Biochemist: The target is a Roadblock/LAMTOR2 domain-containing protein from Harpellales, possibly just one domain of it: MNNKNVTFSEFLGTSMDLIEGLMLIVITLHGKDILFRNVNQGLDEQKLEQELINQTIKTFDNMEKLGLSTDSVISAMYGGMQIVQFKSGNYYGTMVADSFSNSGQLLELSKSISKALKDLEIDE

The starting binder is a nanobody, numbered sequentially along its chain: QVQLVESGGGLVQPGGSLRLSCVASGFTSDYALMNWFRQAPGKEREFVAGVYIVINVTYYADSVKGRFTVSRDDAKNTVYLQMNSLKPEDTGVYYCKREDLLRGESLWGQGTQVTVSS

Modelled complex:
């Protein structure tokens, strides 16, 4: 588990370094337990982060109540930011990026994170 | 057996072009950086250019920006380095390196010689 956590953190860090404008990646288990957190050195918005974590849980709970797929991704342009939220099994992901960041790269990263979580069997 | 095999090196005049290939085989993961390095005689190996396979993002050393381009052919498991406007300072052995981020493993190829001389 520790080796998988270290390599997964390195994977997230490398992704954040190579996507211009990506400021935050947070992965939680069961919606509340932060397992991975990578933040750009210029962003330290813990109150924003906590609120986005809570909203990510709500968003996918509401989608489930509507009978929609529980494994999905949502991307929203919100003021000067892009916010990408995704769910993969018991994992919830939240990414915050500048509005100029490449939306396609952010969506591809969310898919790659979801696949990597499954490949490493972290939630098992 | 995992392998990286570089090819495409040679002798070229200043201002000329070459395309290097790095063929990767035996790998089971796409969570990787595929990087090109070069080593001139008497110098340390230095980074040239690369691609992050996960999201197909390319990146370059300042000395080669605008002259070199990294590209991929996924069907052939190959990464290319297109080198244009070559200078004598580009002379060296070019190495392909693959870093698997999730497994924490890396591998070097054996290198291919590039010589830029009039």

Structural biologist: All the structures and binding outcomes here are computed predictions, and none has been measured.

Biochemist: The first trial changes the binder's Ile55 to Val, Leu102 to Ser and Gly104 to Asn. What do the original residues touch?

Structural biologist: Ile55, in CDR2, rests against target Ile19, Glu108 and Leu109. In CDR3, Leu102 contacts target Phe8, Phe11, Ala116 and Leu120 and hydrogen-bonds through its backbone to Thr7, which Gly104 only grazes. The variant ranks far lower, and its placement is too uncertain to read new contacts. Shortening two hydrophobic side chains may cost too much packing.

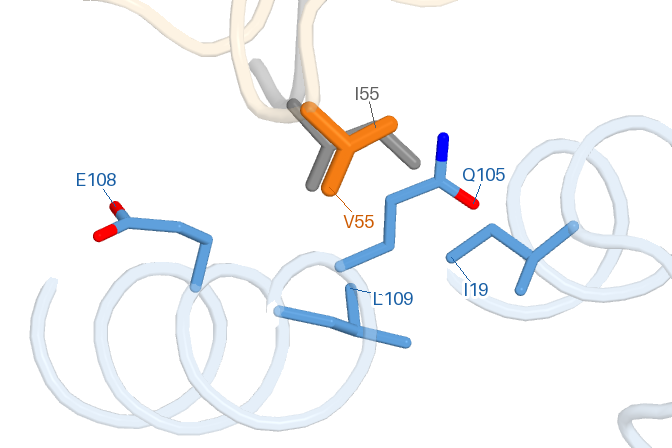
Binder Ile55 to Val near target Ile19, Gln105, Glu108 and Leu109, with the old side chain gray, the new one orange and target residues blue. In every panel, a dashed line is a polar contact in that particular model; a bond that most other predictions lack is treated as absent in the text.

Biochemist: What about Tyr52 to Thr, Tyr59 to Trp and Leu101 to Val?

Structural biologist: Tyr52 lies across target Phe11, Thr14, Ser15 and Leu18, with a hydrogen bond to Ser15. Tyr59, also in CDR2, meets target Leu18, while Leu101 in CDR3 covers Phe11 and Thr14. This combination scores far below the starting design, with no dependable pose. Threonine and valine are short and branch near the backbone, so they may not reach the target helix.

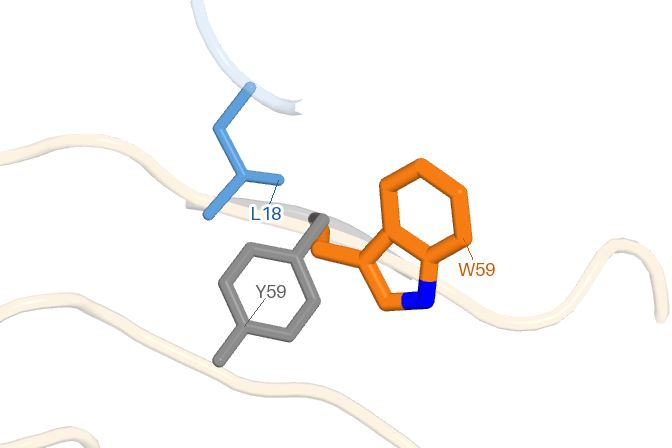
Binder Tyr59 to Trp beside target Leu18, with the variant overlaid on the earlier design's pose.

Biochemist: Next come Leu33 to Val, Val57 to Leu and Gly104 to Arg.

Structural biologist: Leu33, in CDR1, touches target Thr14, Val57 in CDR2 touches target Gln105, and Gly104 brushes Thr7. The set is computed to be unfavorable, and the new contacts are unresolved. Valine might fall short of Thr14, or arginine might crowd the loop, but the effects can't be separated.

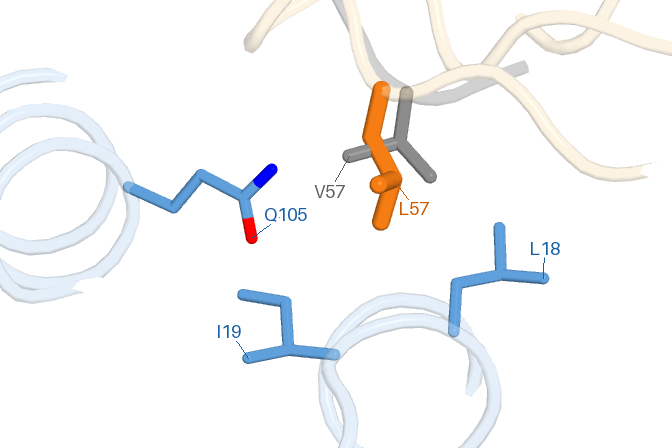
Binder Val57 to Leu near target Leu18, Ile19 and Gln105.

Biochemist: And Tyr52 to Phe with Leu101 to Gln?

Structural biologist: Both original residues contact target Phe11 and Thr14, and Tyr52 extends to Ser15 and Leu18. The pair is predicted to weaken binding, with no reliable binding arrangement. Phenylalanine lacks the hydroxyl for the Ser15 bond, though that needn't be the cause. Glutamine brings a polar amide to a spot beside Phe11 that probably suits hydrocarbon better.

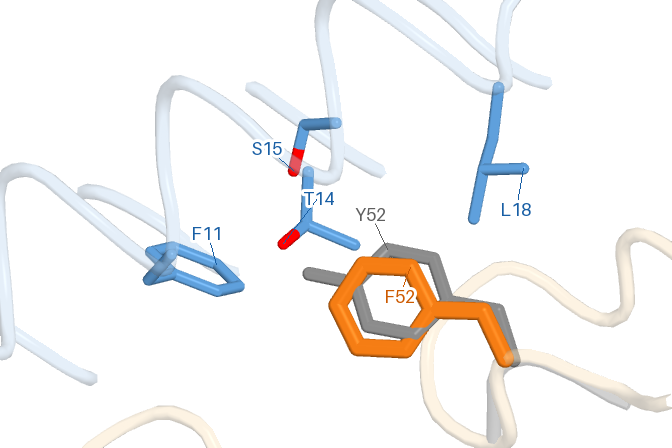
Binder Tyr52 to Phe with target Phe11, Thr14, Ser15 and Leu18.

Biochemist: How do Tyr31 to Asp and Val54 to Lys fare?

Structural biologist: Tyr31, in CDR1, sits against target Phe11 and Ala116, hydrogen-bonding to the Ala116 backbone and to Asp119. Val54, in CDR2, also leans on Phe11. These substitutions are predicted to destabilize the complex greatly, and the nanobody has no clear placement. Charged groups are costly to bury against a hydrophobic patch, and Asp31 might also repel target Asp119.

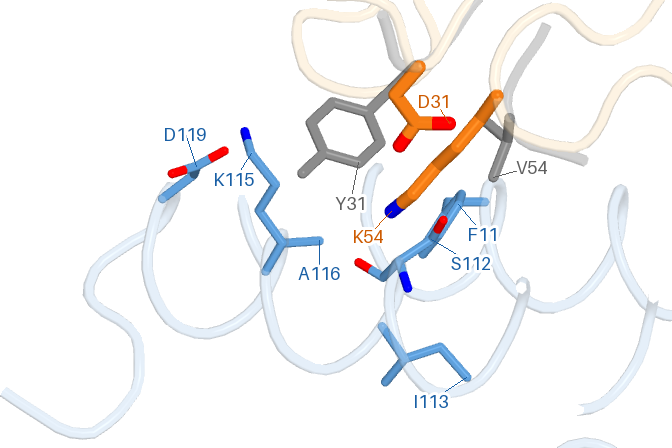
Binder Tyr31 to Asp and Val54 to Lys, overlaid on the earlier pose, near target Phe11, Ala116 and Asp119.

Biochemist: Take three in CDR2: Tyr52 to Leu, Ile55 to Val and Val57 to Ala.

Structural biologist: Tyr52 spans the target helix from Phe11 to Leu18, Ile55 meets target Ile19, Glu108 and Leu109, and Val57 meets Gln105. The result ranks far below the starting design and gives no trustworthy contacts. All three side chains shrink at once, which may leave the loop too little bulk to fill the interface.

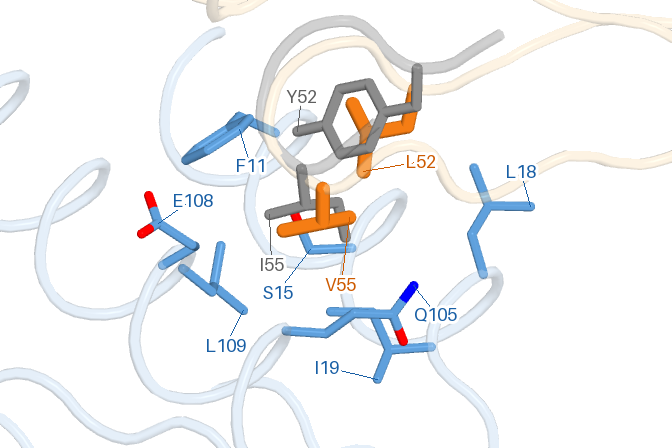
Binder Ile55 to Val and Tyr52 to Leu near target Phe11, Ser15, Leu18, Ile19, Glu108 and Leu109.

Biochemist: What happens with Leu33 to His, Val57 to Met and Tyr59 to Phe?

Structural biologist: Their existing partners on the target are Thr14, Gln105 and Leu18, respectively. Predicted binding is much weaker, and the pose is uncertain. Histidine's polar ring may fit poorly in leucine's place, and flexible methionine costs more to hold still than valine, but no contacts confirm either idea.

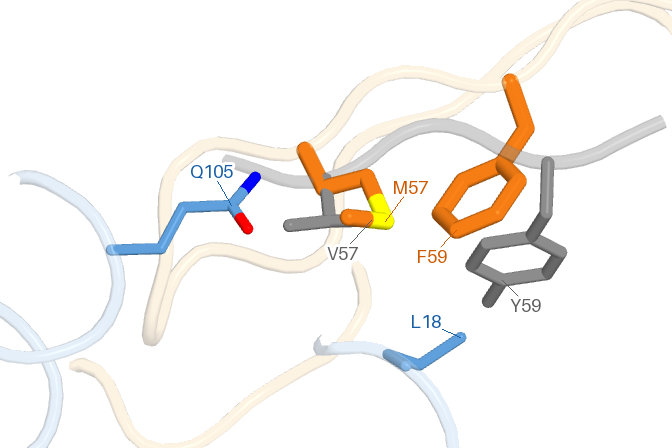
Binder Val57 to Met and Tyr59 to Phe near target Leu18 and Gln105.

Biochemist: Now the tyrosines: Tyr31 to Trp, Tyr52 to Phe and Tyr59 to Ser.

Structural biologist: Tyr31 hydrogen-bonds to target Ala116 and Asp119, Tyr52 does so to Ser15, and Tyr59 lies against Leu18. The trio is computed to be strongly unfavorable, without a settled pose. Tryptophan probably can't reproduce the bonding geometry of Tyr31, and serine offers Leu18 little to pack against.

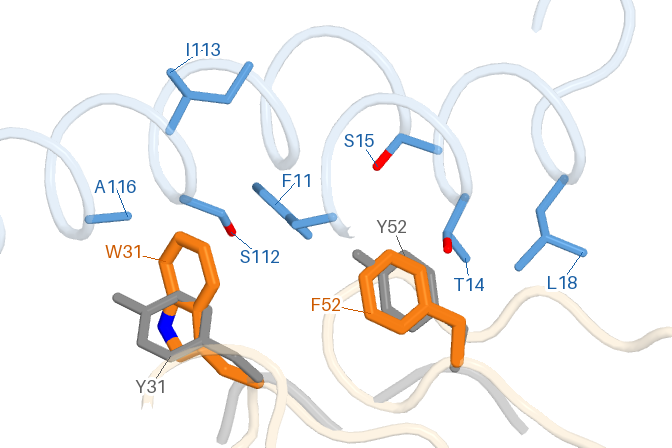
Binder Tyr31 to Trp and Tyr52 to Phe near target Phe11, Thr14, Ser15, Leu18 and Ala116.

Biochemist: Suppose Tyr31 goes to Asn, Val54 to Thr and Tyr59 to Leu.

Structural biologist: Tyr31 and Val54 both contact target Phe11, and Tyr59 contacts Leu18. This variant scores far below the starting design, and its contacts can't be assigned. Threonine roughly keeps valine's shape but swaps a methyl for a hydroxyl, while asparagine gives up the ring, so Phe11 plausibly loses hydrophobic cover.

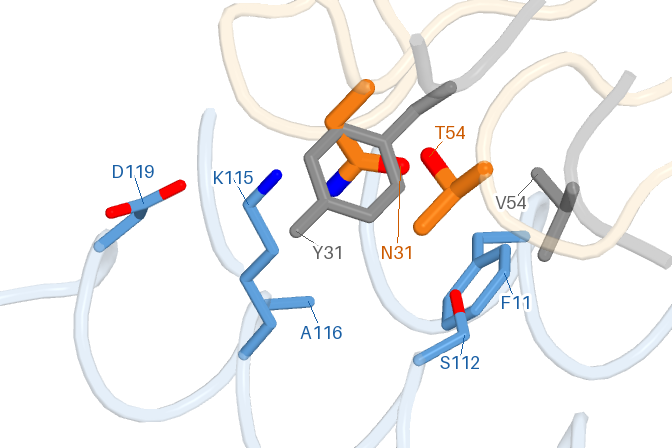
Binder Tyr31 to Asn and Val54 to Thr near target Phe11, Ser112, Ala116 and Asp119.

Biochemist: What about Tyr52 to Leu, Ile55 to Leu and Val57 to Ile?

Structural biologist: Tyr52 contacts target Phe11, Thr14, Ser15 and Leu18, Ile55 contacts Ile19, Glu108 and Leu109, and Val57 has only Gln105. This trial ranks higher and becomes the working design, with all three substitutions carried forward.

Leu52 keeps just target Leu18, giving up the Ser15 hydrogen bond. Leu55 retains Glu108 and Leu109 but leaves Ile19, while Ile57 now reaches Leu18 and Ile19 as well as Gln105. Elsewhere, binder Tyr31 gains a hydrogen bond to the target's Ser112 backbone and loses the one to Asp119.

The likely benefit is a better aliphatic fit around Leu18 and Ile19. Leu52 also appeared with Val55 and Ala57 in a much lower-ranked variant, so its neighbors evidently matter, though no single substitution can take the credit.

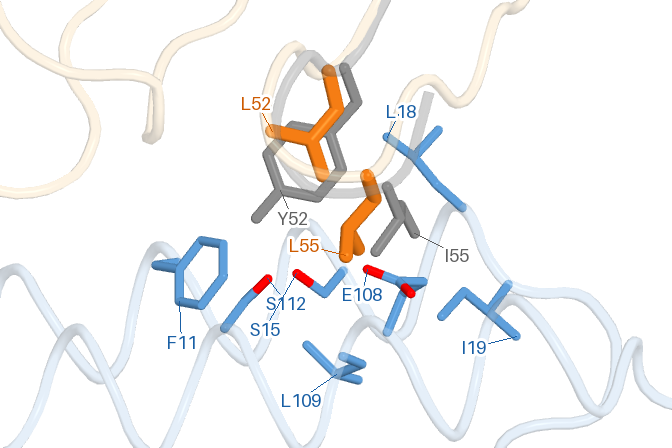
Binder Ile55 to Leu and Tyr52 to Leu near target Phe11, Ser15, Leu18, Ile19, Glu108 and Leu109.

Biochemist: From that design, how do Leu33 to Phe and Ile57 to Trp do?

Structural biologist: Leu33 rests on target Thr14, and Ile57 sits among Leu18, Ile19 and Gln105. The pair ranks far below the working design, with no reliable placement. Either rigid aromatic group may be too large for the space its aliphatic predecessor occupies.

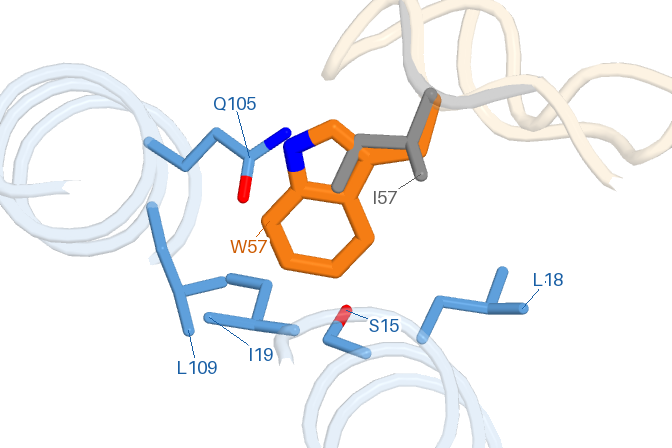
Binder Ile57 to Trp, overlaid on the earlier pose, near target Leu18, Ile19 and Gln105.

Biochemist: And Leu33 to Tyr, Leu102 to Thr and Gly104 to Pro?

Structural biologist: Leu33 touches target Thr14. Leu102 now contacts Phe8 and keeps its backbone hydrogen bond to Thr7, which Gly104 scarcely meets. Together the substitutions are predicted to destabilize the complex severely, leaving the pose unresolved. Threonine offers Phe8 less hydrophobic surface, proline could distort CDR3, and tyrosine may crowd Thr14.

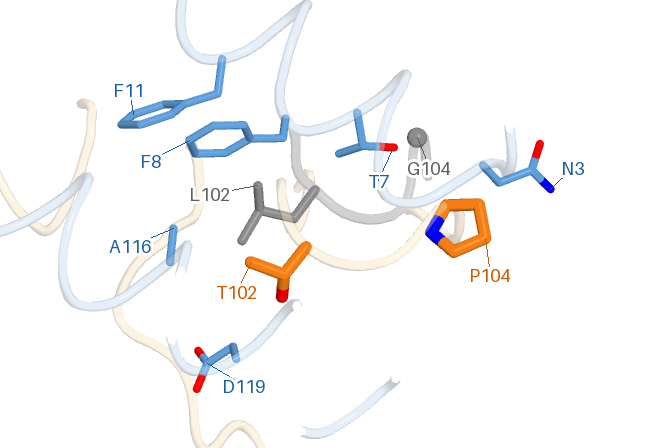
Binder Leu102 to Thr and Gly104 to Pro near target Thr7, Phe8 and Phe11.

Biochemist: Next are Ile53 to Leu and Thr58 to Pro.

Structural biologist: Both are in CDR2, and neither original residue touches the target consistently. The variant scores above the working design and replaces it, so both substitutions stay. Leu53 and Pro58 make no steady contact either, so contacts don't explain the gain. Proline restricts the backbone and might help hold the neighboring Ile57 and Tyr59 in place, but that is conjecture.

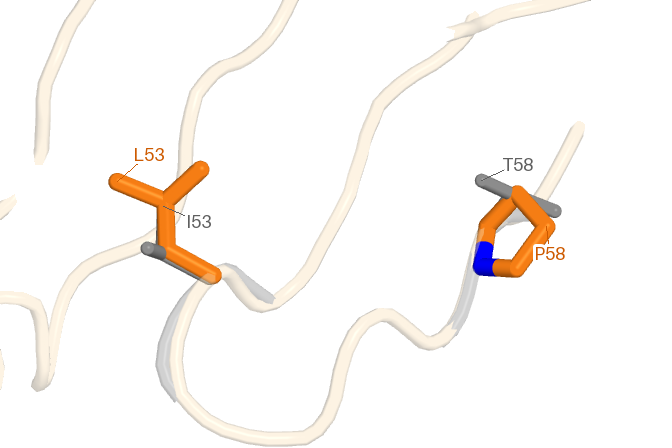
Binder Ile53 to Leu and Thr58 to Pro, with no target residue near enough to be drawn.

Biochemist: What of Ile57 to Phe with Leu101 to Val?

Structural biologist: Ile57 contacts target Leu18, Ile19 and Gln105, and Leu101 covers Phe11 and Thr14. The computed effect is strongly unfavorable, and no pose is dependable. Both positions stay hydrophobic, so shape is the likelier problem: a ring may be too bulky at 57, or valine too short at 101.

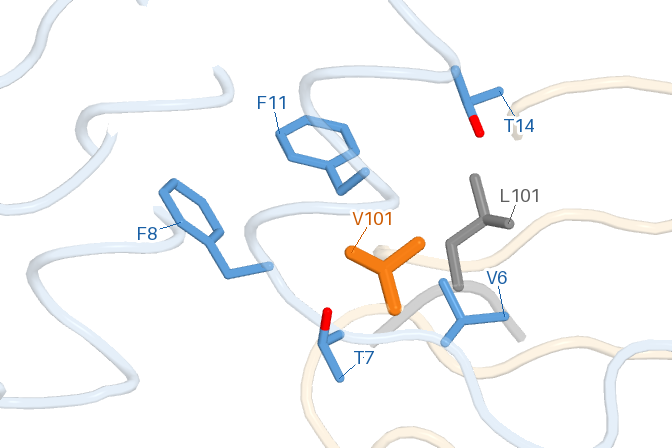
Binder Leu101 to Val near target Thr7, Phe8, Phe11 and Thr14.

Biochemist: And Leu52 to Phe with Leu101 to His?

Structural biologist: Leu52 touches target Leu18, while Leu101 lies on Phe11 and Thr14. This pair is predicted to weaken binding sharply, and the new contacts remain uncertain. A ring at 52 might disturb the rearranged CDR2 packing, and histidine is a more polar partner for Phe11 than leucine.

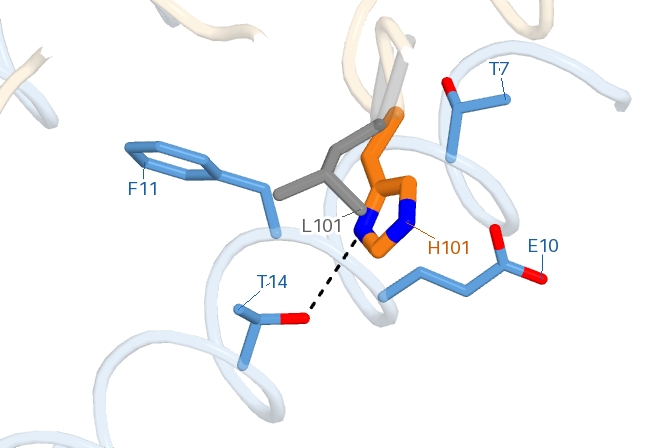
Binder Leu101 to His near target Thr7, Glu10, Phe11 and Thr14.

Biochemist: Which design comes out best overall?

Structural biologist: The one carrying Tyr52 to Leu, Ile53 to Leu, Ile55 to Leu, Val57 to Ile and Thr58 to Pro, all in CDR2. It ranks far above the starting design, although its predicted interface is only moderately confident.

Its sequence is: QVQLVESGGGLVQPGGSLRLSCVASGFTSDYALMNWFRQAPGKEREFVAGVLLVLNIPYYADSVKGRFTVSRDDAKNTVYLQMNSLKPEDTGVYYCKREDLLRGESLWGQGTQVTVSS

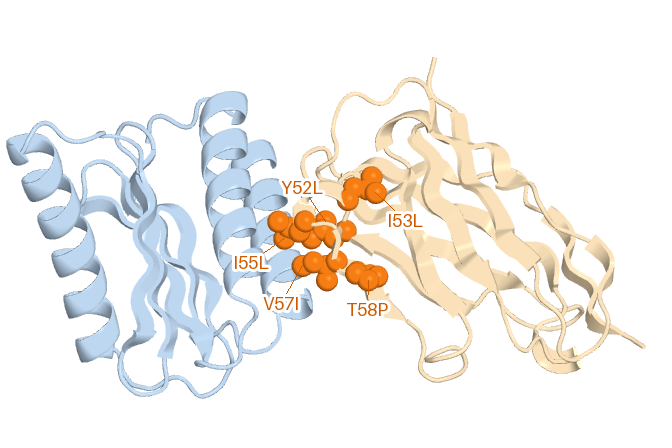
The whole final complex, with the target pale blue, the binder pale orange and the side chains that differ from the start as orange spheres.

Biochemist: So what does this target want from a binder?

Structural biologist: The predictions favor close hydrophobic packing on a mostly helical surface. Around target Phe11, they favor binder Tyr31, Val54, Leu101 and Leu102, with Leu33 on nearby Thr14. Tyr31 also supplies a hydrogen bond to the target's Ser112 backbone, while Leu102 contacts Phe8 and bonds through its own backbone to Thr7.

Around target Leu18, they favor medium-sized aliphatic side chains at binder positions 52 and 57, alongside Tyr59. Ile57 also reaches target Ile19 and Gln105, and Leu55 covers Glu108 and Leu109. Leu53 and Pro58 are favored as a pair, without steady target contact.

The predictions argue against charged or small polar side chains near Phe11, shrinking several CDR2 residues together, and aromatic rings at 33 or 57. Every trial combines substitutions, so these preferences are firmer for the combinations than for any one position.